Biochemist: The target is a DUF1488 family protein from Pseudomonadota, or possibly one domain of it.

Target sequence: MIEPNQTAFILKVTRPDEAELSGQLVIFYAAITSSEEEALAIVRRAVKADAAVEPTGVRLSQQTASALVLEAGLARAL

Starting minibinder, 87 residues: QRSSAIYTLFKFDEENFDDQLIEELEKAPPKKQEELIQLFFQIFRVLFIENGEEVAELLLKYAKRKLSKDLYKKVKEAYEKVKKKHQ

Predicted complex (target, then binder):
Amino acid sequence: MIEPNQTAFILKVTRPDEAELSGQLVIFYAAITSSEEEALAIVRRAVKADAAVEPTGVRLSQQTASALVLEAGLARAL
Amino acid sequence: QRSSAIYTLFKFDEENFDDQLIEELEKAPPKKQEELIQLFFQIFRVLFIENGEEVAELLLKYAKRKLSKDLYKKVKEAYEKVKKKHQ
């Protein structure tokens, strides 16, 4: 159920992780919404406060977003 | 006529499939390019899991047309790794 003005925005989430060599774990999230600012808000609500969330500049077509089984208004870790 | 003009526009829209992802990869500095190649890998992986292989092939086709040869080689390698594991 993706509206014509919506697309999947890709956000990079970085959080502390002592198991990683760098001390940080990077996870990509997808959020289907109408703006990058709203996508950031959606993902920030879905992750812990110690995680940094930043845009990648990437948007996916509705066709790719649908094939990834993404749902409008939700954030999903890829 | 309306029908003719719309028909032409739809054909060109097919060529703009996921251009934002491809453009971000092409323009990024090397460190971000490594991250975006990992993003491609994860997108391909989910597409194969969710029976979206046709979309993965379209994305690869557009990447071949738009990316430099070196970047395309890396994206294609990610695709082939996923396809091999899915088989």

Where is the site?

Structural biologist: It spans the target's strand residues Ile10, Lys12 and Phe28, a loop from Thr56 to Ser61, a helix bearing Gln63, Thr64, Ala67 and Leu68, and loop residues Val69, Arg76 and Leu78. All structures and outcomes here are model predictions, not experimental results.

Biochemist: Each variant is compared with the parent sequence, the best up to that point. What does D18Q/L21E/L39R/Q42M do to the binder?

Structural biologist: It is strongly disfavored by the calculation, and no reliable complex emerges. Binder Leu21 and Leu39 normally cover target Val58, with Leu39 also reaching Ile10 and Phe28. Charges probably suit this greasy patch poorly.

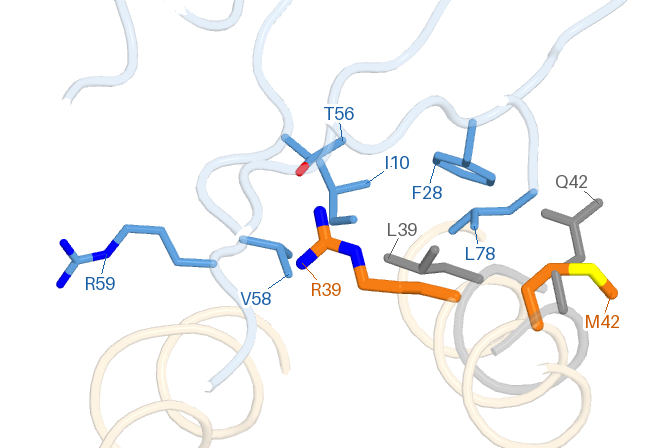
L39R/Q42M overlaid on the parent's pose near target Ile10, Phe28, Val58 and Leu78, with old side chains gray, new ones orange and target residues blue. Only one of the repeated predictions is pictured each time, with dashes for its possible hydrogen bonds; the text follows the consensus of the predictions, so the two can differ.

Biochemist: And R45W/E50D?

Structural biologist: A large predicted loss, with the binder's placement uncertain. Its Arg45 hydrogen-bonds to the backbone of target Leu78, and its Glu50 rests against target Val69. Tryptophan and the shorter aspartate may be unable to reproduce those contacts.

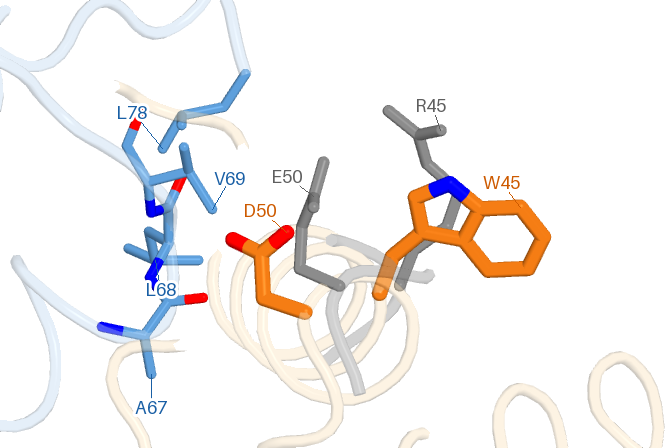
R45W/E50D overlaid on the parent's pose near target Leu68, Val69 and Leu78.

Biochemist: What about E35D/V46I/L47F/V55D?

Structural biologist: That ranks worse, and the binder shifts. Its Asp35 keeps the salt bridge to target Lys12 but loses Phe28 and lies near the like charge of Glu54. Binder Ile46 trades target Leu68 for Leu78, while Phe47 and Asp55 make no lasting contact.

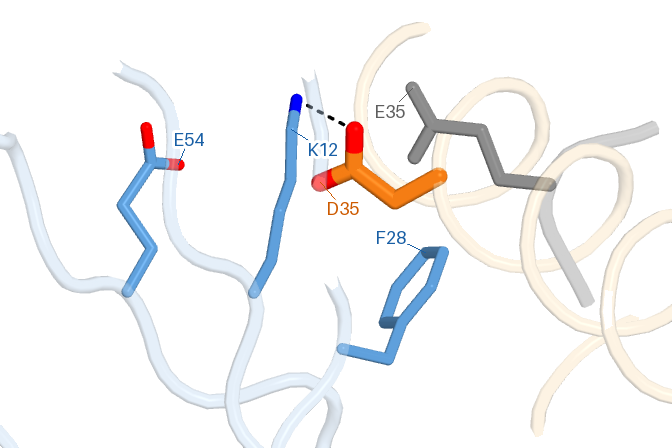
E35D with target Lys12, Phe28 and Glu54.

Biochemist: How does F17L/E24D/L39F/V46M fare?

Structural biologist: It is a far poorer predicted binder, with no dependable pose. A rigid ring may not fit where binder Leu39 sits among target Ile10, Phe28 and Val58, though the other replacements also alter interface residues.

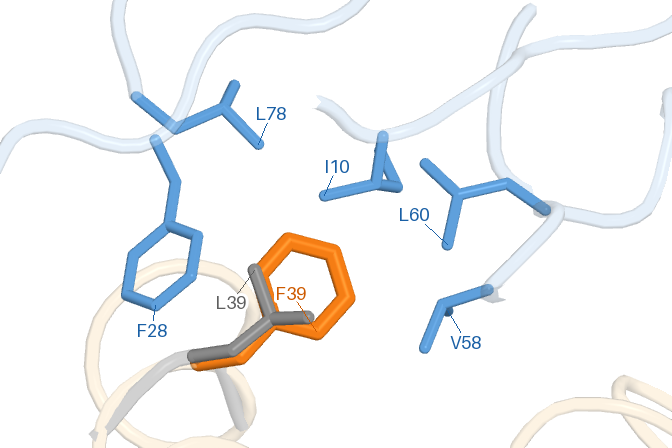
L39F with target Ile10, Phe28, Val58, Leu60 and Leu78.

Biochemist: Q20N/E24Q, in the binder's second helix?

Structural biologist: The pair is predicted to be beneficial and becomes the parent sequence. Binder Asn20 still touches target Arg59, adding a hydrogen bond to its backbone and contact with Val58. Binder Gln24 stays against target Gly57 and Val58. Neutral amides plausibly suit the loop's exposed backbone.

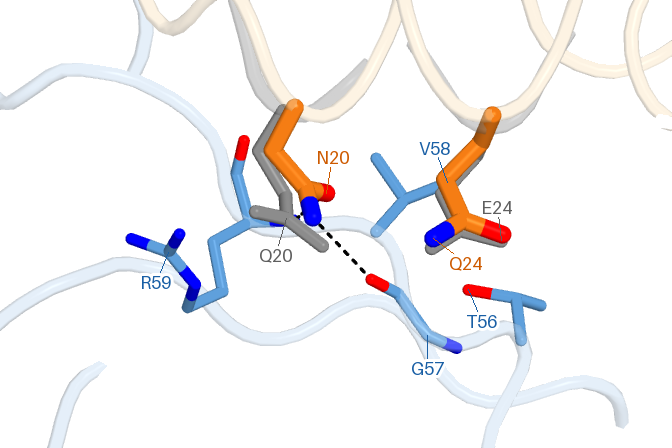
Q20N/E24Q with target Thr56, Gly57, Val58 and Arg59.

Biochemist: What happens with Q38G/Q42A?

Structural biologist: A predicted gain, also carried forward. Binder Gly38 only grazes target Phe28, where glutamine lay against it, and Ala42 retains target Leu78. Removing long polar side chains may ease the approach to these hydrophobic residues.

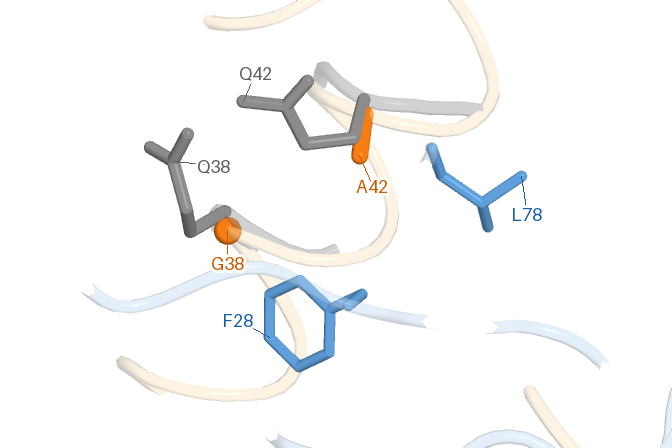
Q38G/Q42A with target Phe28 and Leu78.

Biochemist: And D13E/D18T, in the binder's loop?

Structural biologist: It is predicted to be neutral, so the parent stays. Binder position 13 loses its hydrogen bond to target Gln63, and position 18 loses those to Ser61 and Thr64. These exposed bonds may add little, since water can replace them.

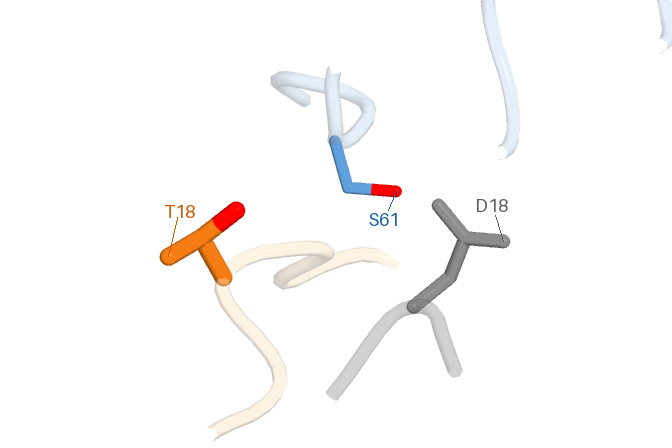
D18T near target Ser61, with the old binder overlaid on the new pose.

Biochemist: What of L9F/L47R?

Structural biologist: It ranks far worse, and the docking becomes unreliable. Binder Leu9 only brushes target Gln63, whereas Leu47 covers Ala67 and Leu68. A charge against that nonpolar helix face is the likelier cause.

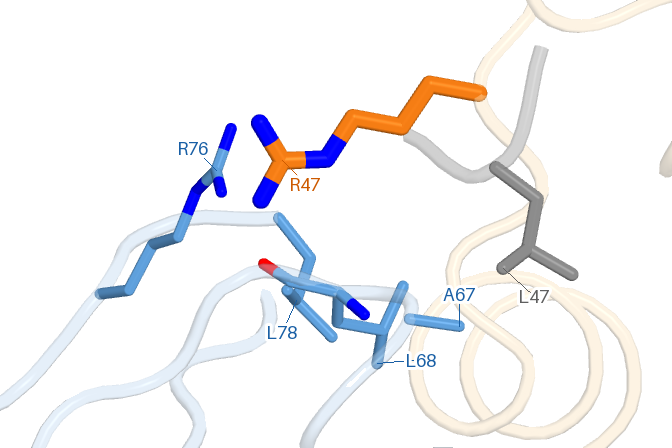
L47R overlaid on the parent's pose near target Ala67, Leu68, Arg76 and Leu78.

Biochemist: How about L9N/F17L/A42S/Y62V?

Structural biologist: This is a better predicted binder and the new parent. Its Ser42 keeps target Leu78, Leu17 lightly touches Ser61, Gln63 and Thr64, and Asn9 and Val62 make no persistent contact. Binder Phe12 takes over target Gln63 as Ile6 and Phe10 disengage. These contacts do not clearly explain the gain.

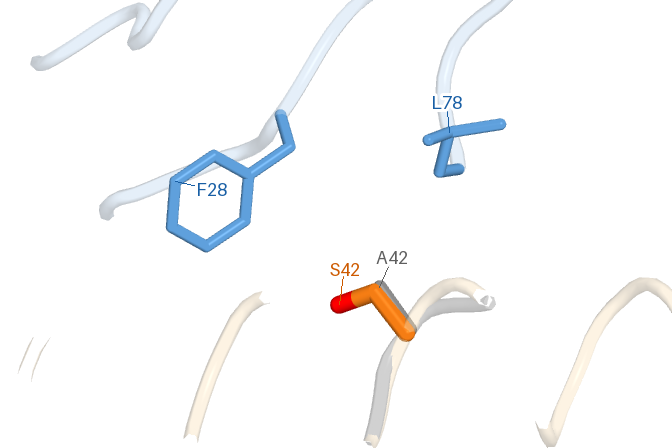
A42S with target Phe28 and Leu78.

Biochemist: L39Y/N51D?

Structural biologist: The calculation strongly disfavors it and finds no convincing complex. Tyrosine may crowd the hydrophobic patch beneath binder Leu39, while aspartate puts a charge where binder Asn51 meets target Ala67.

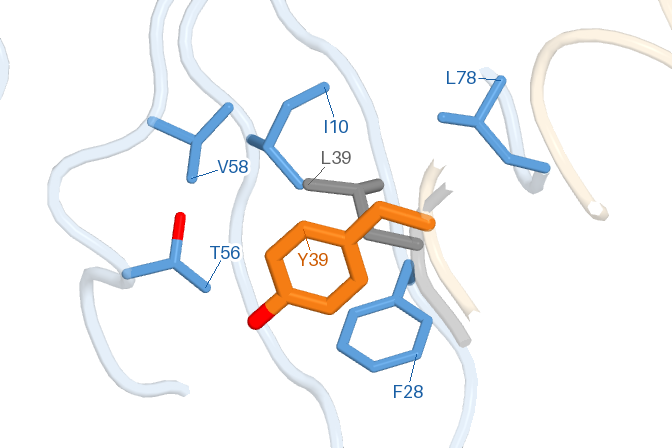
L39Y with target Ile10, Phe28, Thr56, Val58 and Leu78.

Biochemist: And L39M/L47G?

Structural biologist: That is predicted to be deleterious. Flexible Met39 in the binder preserves leucine's contacts and adds target Thr56. Gly47, however, loses target Ala67 and scarcely reaches Leu68. I suspect that lost packing, although glycine can also destabilize a helix.

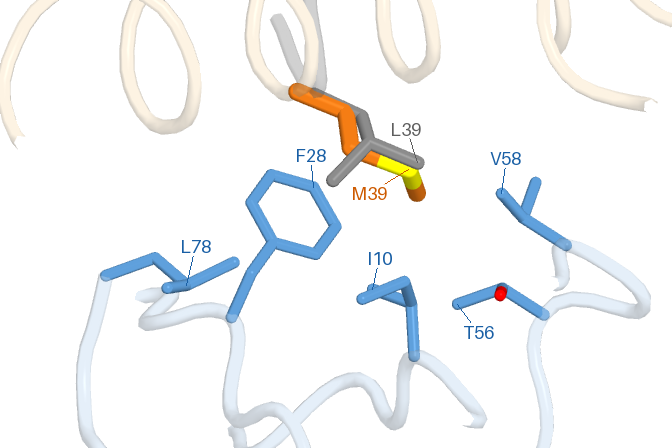
L39M with target Ile10, Phe28, Thr56, Val58 and Leu78.

Biochemist: What does D18E/N20Q/L39R/L47Q give?

Structural biologist: A large predicted loss, without a trustworthy pose. Binder Leu39 and Leu47 both give way to polar residues, probably a poor match for their hydrophobic partners. Longer side chains at 18 and 20 could also disturb hydrogen bonds to the target loop.

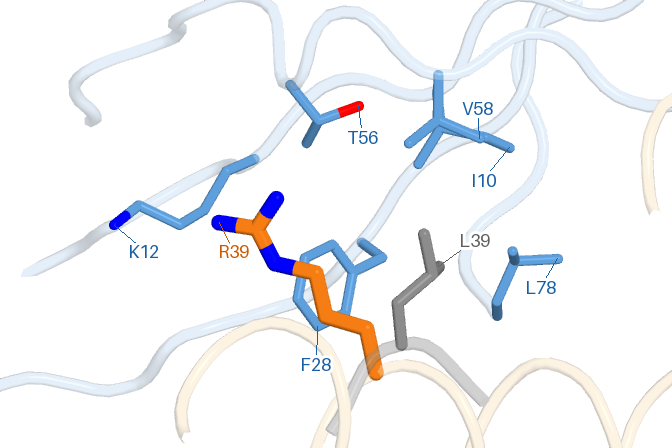
L39R overlaid on the parent's pose near target Ile10, Lys12, Phe28 and Val58.

Biochemist: F12Q/L17K?

Structural biologist: It ranks about level, and is not kept. Binder Gln12 lets go of target Gln63, and Lys17 only skims Arg59. Binder Asp13 and Asp19 gain hydrogen bonds to target Ser61, suggesting an adaptable loop.

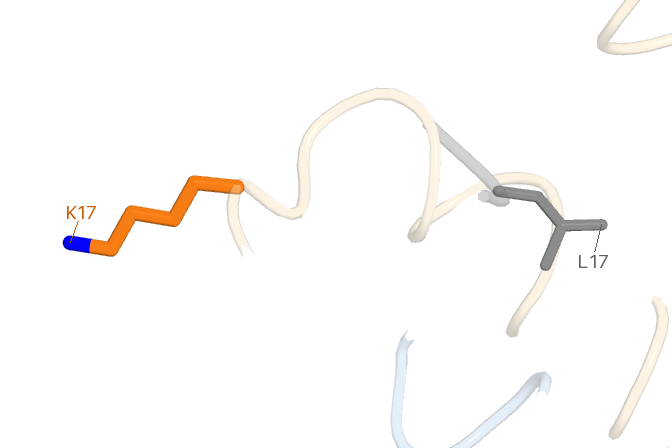
L17K, with the old binder overlaid on the new pose.

Biochemist: What about L21R/V55A?

Structural biologist: It is a much poorer predicted binder. Its Arg21 still meets target Val58, but its Gln24 no longer does, and Ala55 loses a faint contact with target Ala67. A charge beside Val58 may be costly even when contact survives.

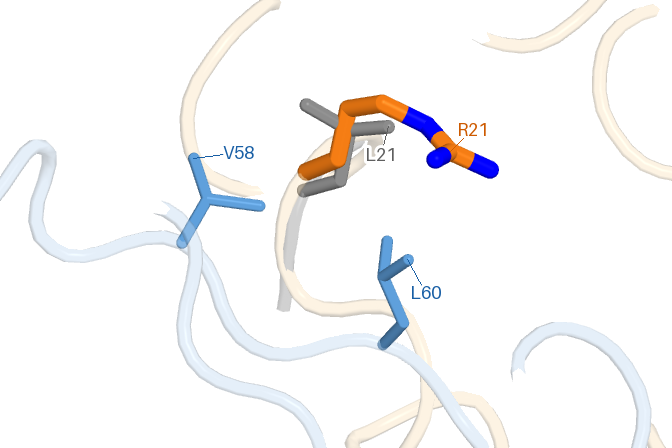
L21R with target Val58 and Leu60.

Biochemist: And Q1S/F12E/I37V/K69P?

Structural biologist: No appreciable predicted change, so the parent stands. Of these binder positions, only 12 touches the target, at Gln63. Glutamate loses that contact, perhaps offset by binder Arg2, Ile6 and Phe10 reaching target Ser66, Ala67 and Gln63, respectively.

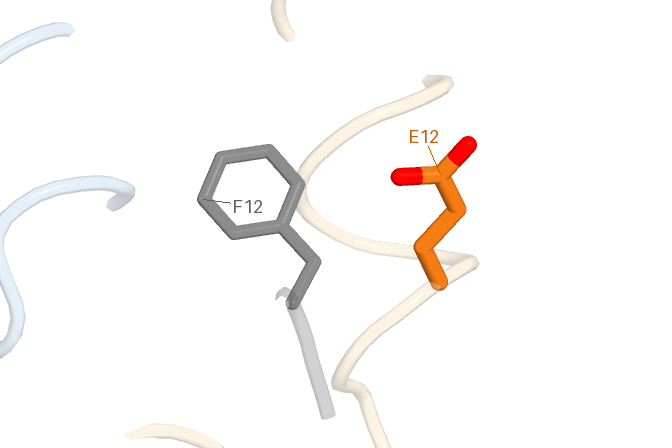
F12E, with the old binder overlaid on the new pose.

Biochemist: How does A5L/R45W do?

Structural biologist: It ranks worse. Binder position 5 stays off the interface, while Trp45 loses arginine's hydrogen bond to the backbone of target Leu78 and gains nothing. That is the likelier cause, though contacts with target Val58, Arg59 and Gln63 also thin out.

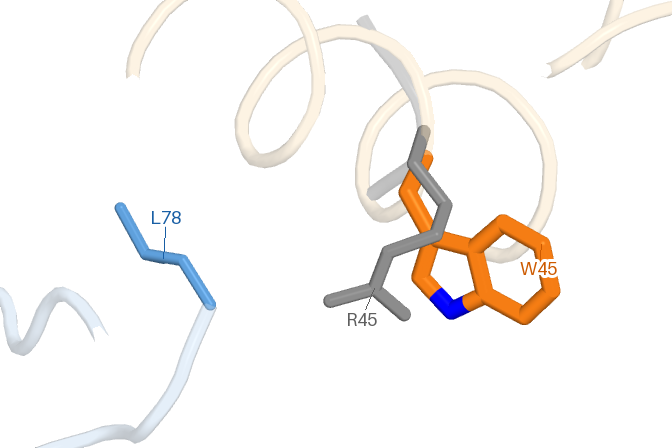
R45W with target Leu78.

Biochemist: L17E/N51Q?

Structural biologist: The prediction is neutral, leaving the parent in place. The backbone of binder Glu17 hydrogen-bonds to target Arg59, and binder Gln51 adds a hydrogen bond to the backbone of target Ala67. Extra bonds at the rim apparently bring little.

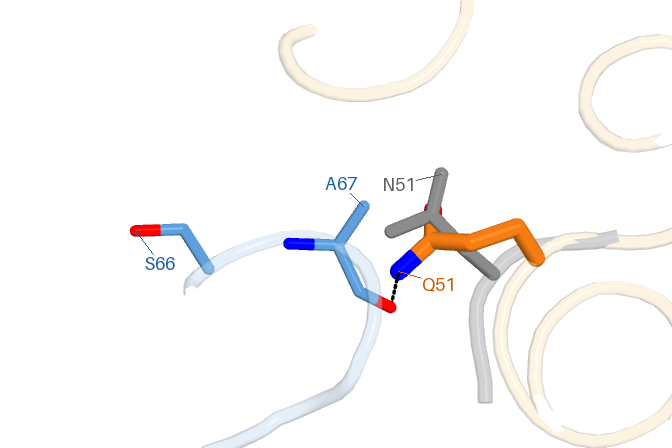
N51Q with target Ser66 and Ala67.

Biochemist: And I6A/D18M/S42A/I43V?

Structural biologist: It is disfavored by the calculation. Binder Met18 touches target Thr64 but loses aspartate's hydrogen bonds, and the shorter Val43 no longer reaches target Leu60. Binder Ala42 keeps target Leu78, and Ala6 makes no contact. Since losing Asp18 was tolerated earlier, position 43 is suspect, though not isolated.

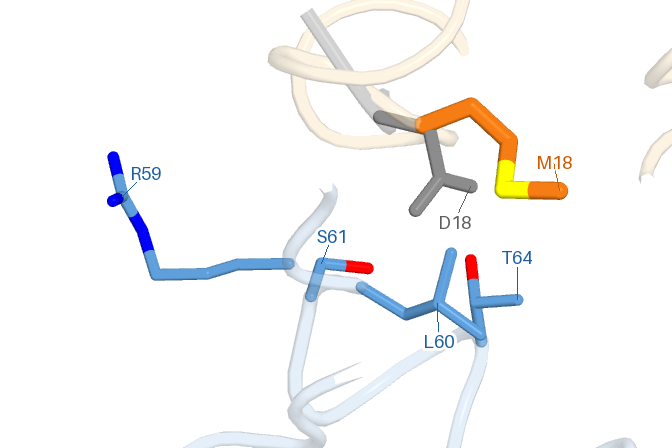
D18M with target Arg59, Leu60, Ser61 and Thr64.

Biochemist: Which design is best overall?

Structural biologist: The one carrying L9N/F17L/Q20N/E24Q/Q38G/Q42S/Y62V. It ranks far better than the start, with a confidently predicted interface.

Final sequence: QRSSAIYTNFKFDEENLDDNLIEQLEKAPPKKQEELIGLFFSIFRVLFIENGEEVAELLLKVAKRKLSKDLYKKVKEAYEKVKKKHQ

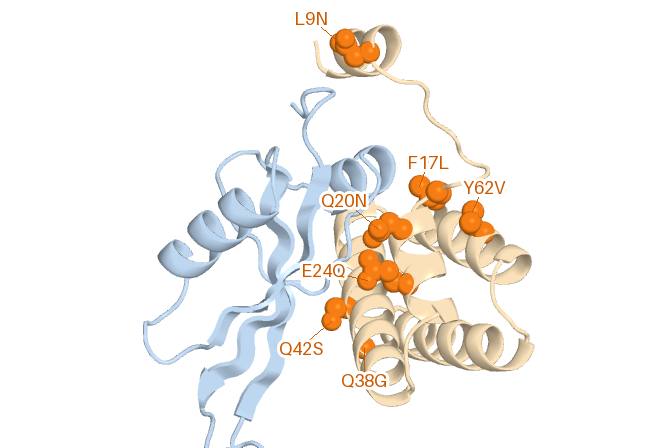
The final complex, with the target pale blue, the binder pale orange and side chains that differ from the start as orange spheres.

Biochemist: So what does this target want from a binder?

Structural biologist: The predictions favor an aliphatic core: binder Leu21 and Leu39 over target Val58, Ile10 and Phe28, Ile43 against target Leu60, and Val46 and Leu47 around target Leu68. Small residues appear to suit binder positions 38 and 42.

Around that core, they favor binder Asn20 and Gln24 along the target loop's backbone, Glu35 paired with target Lys12, and Arg45 bonded to the backbone of target Leu78. The best model also has binder Lys32 bonded to target Thr56, and Glu50 paired with target Arg76. Binder positions 12 and 17 tolerate varied chemistry.

Because replacements always come in groups, individual effects remain inferences. Still, the predictions argue against charge at binder positions 21, 39 and 47, aromatic rings at 39, 45 and 47, and smaller side chains at 43 and 47.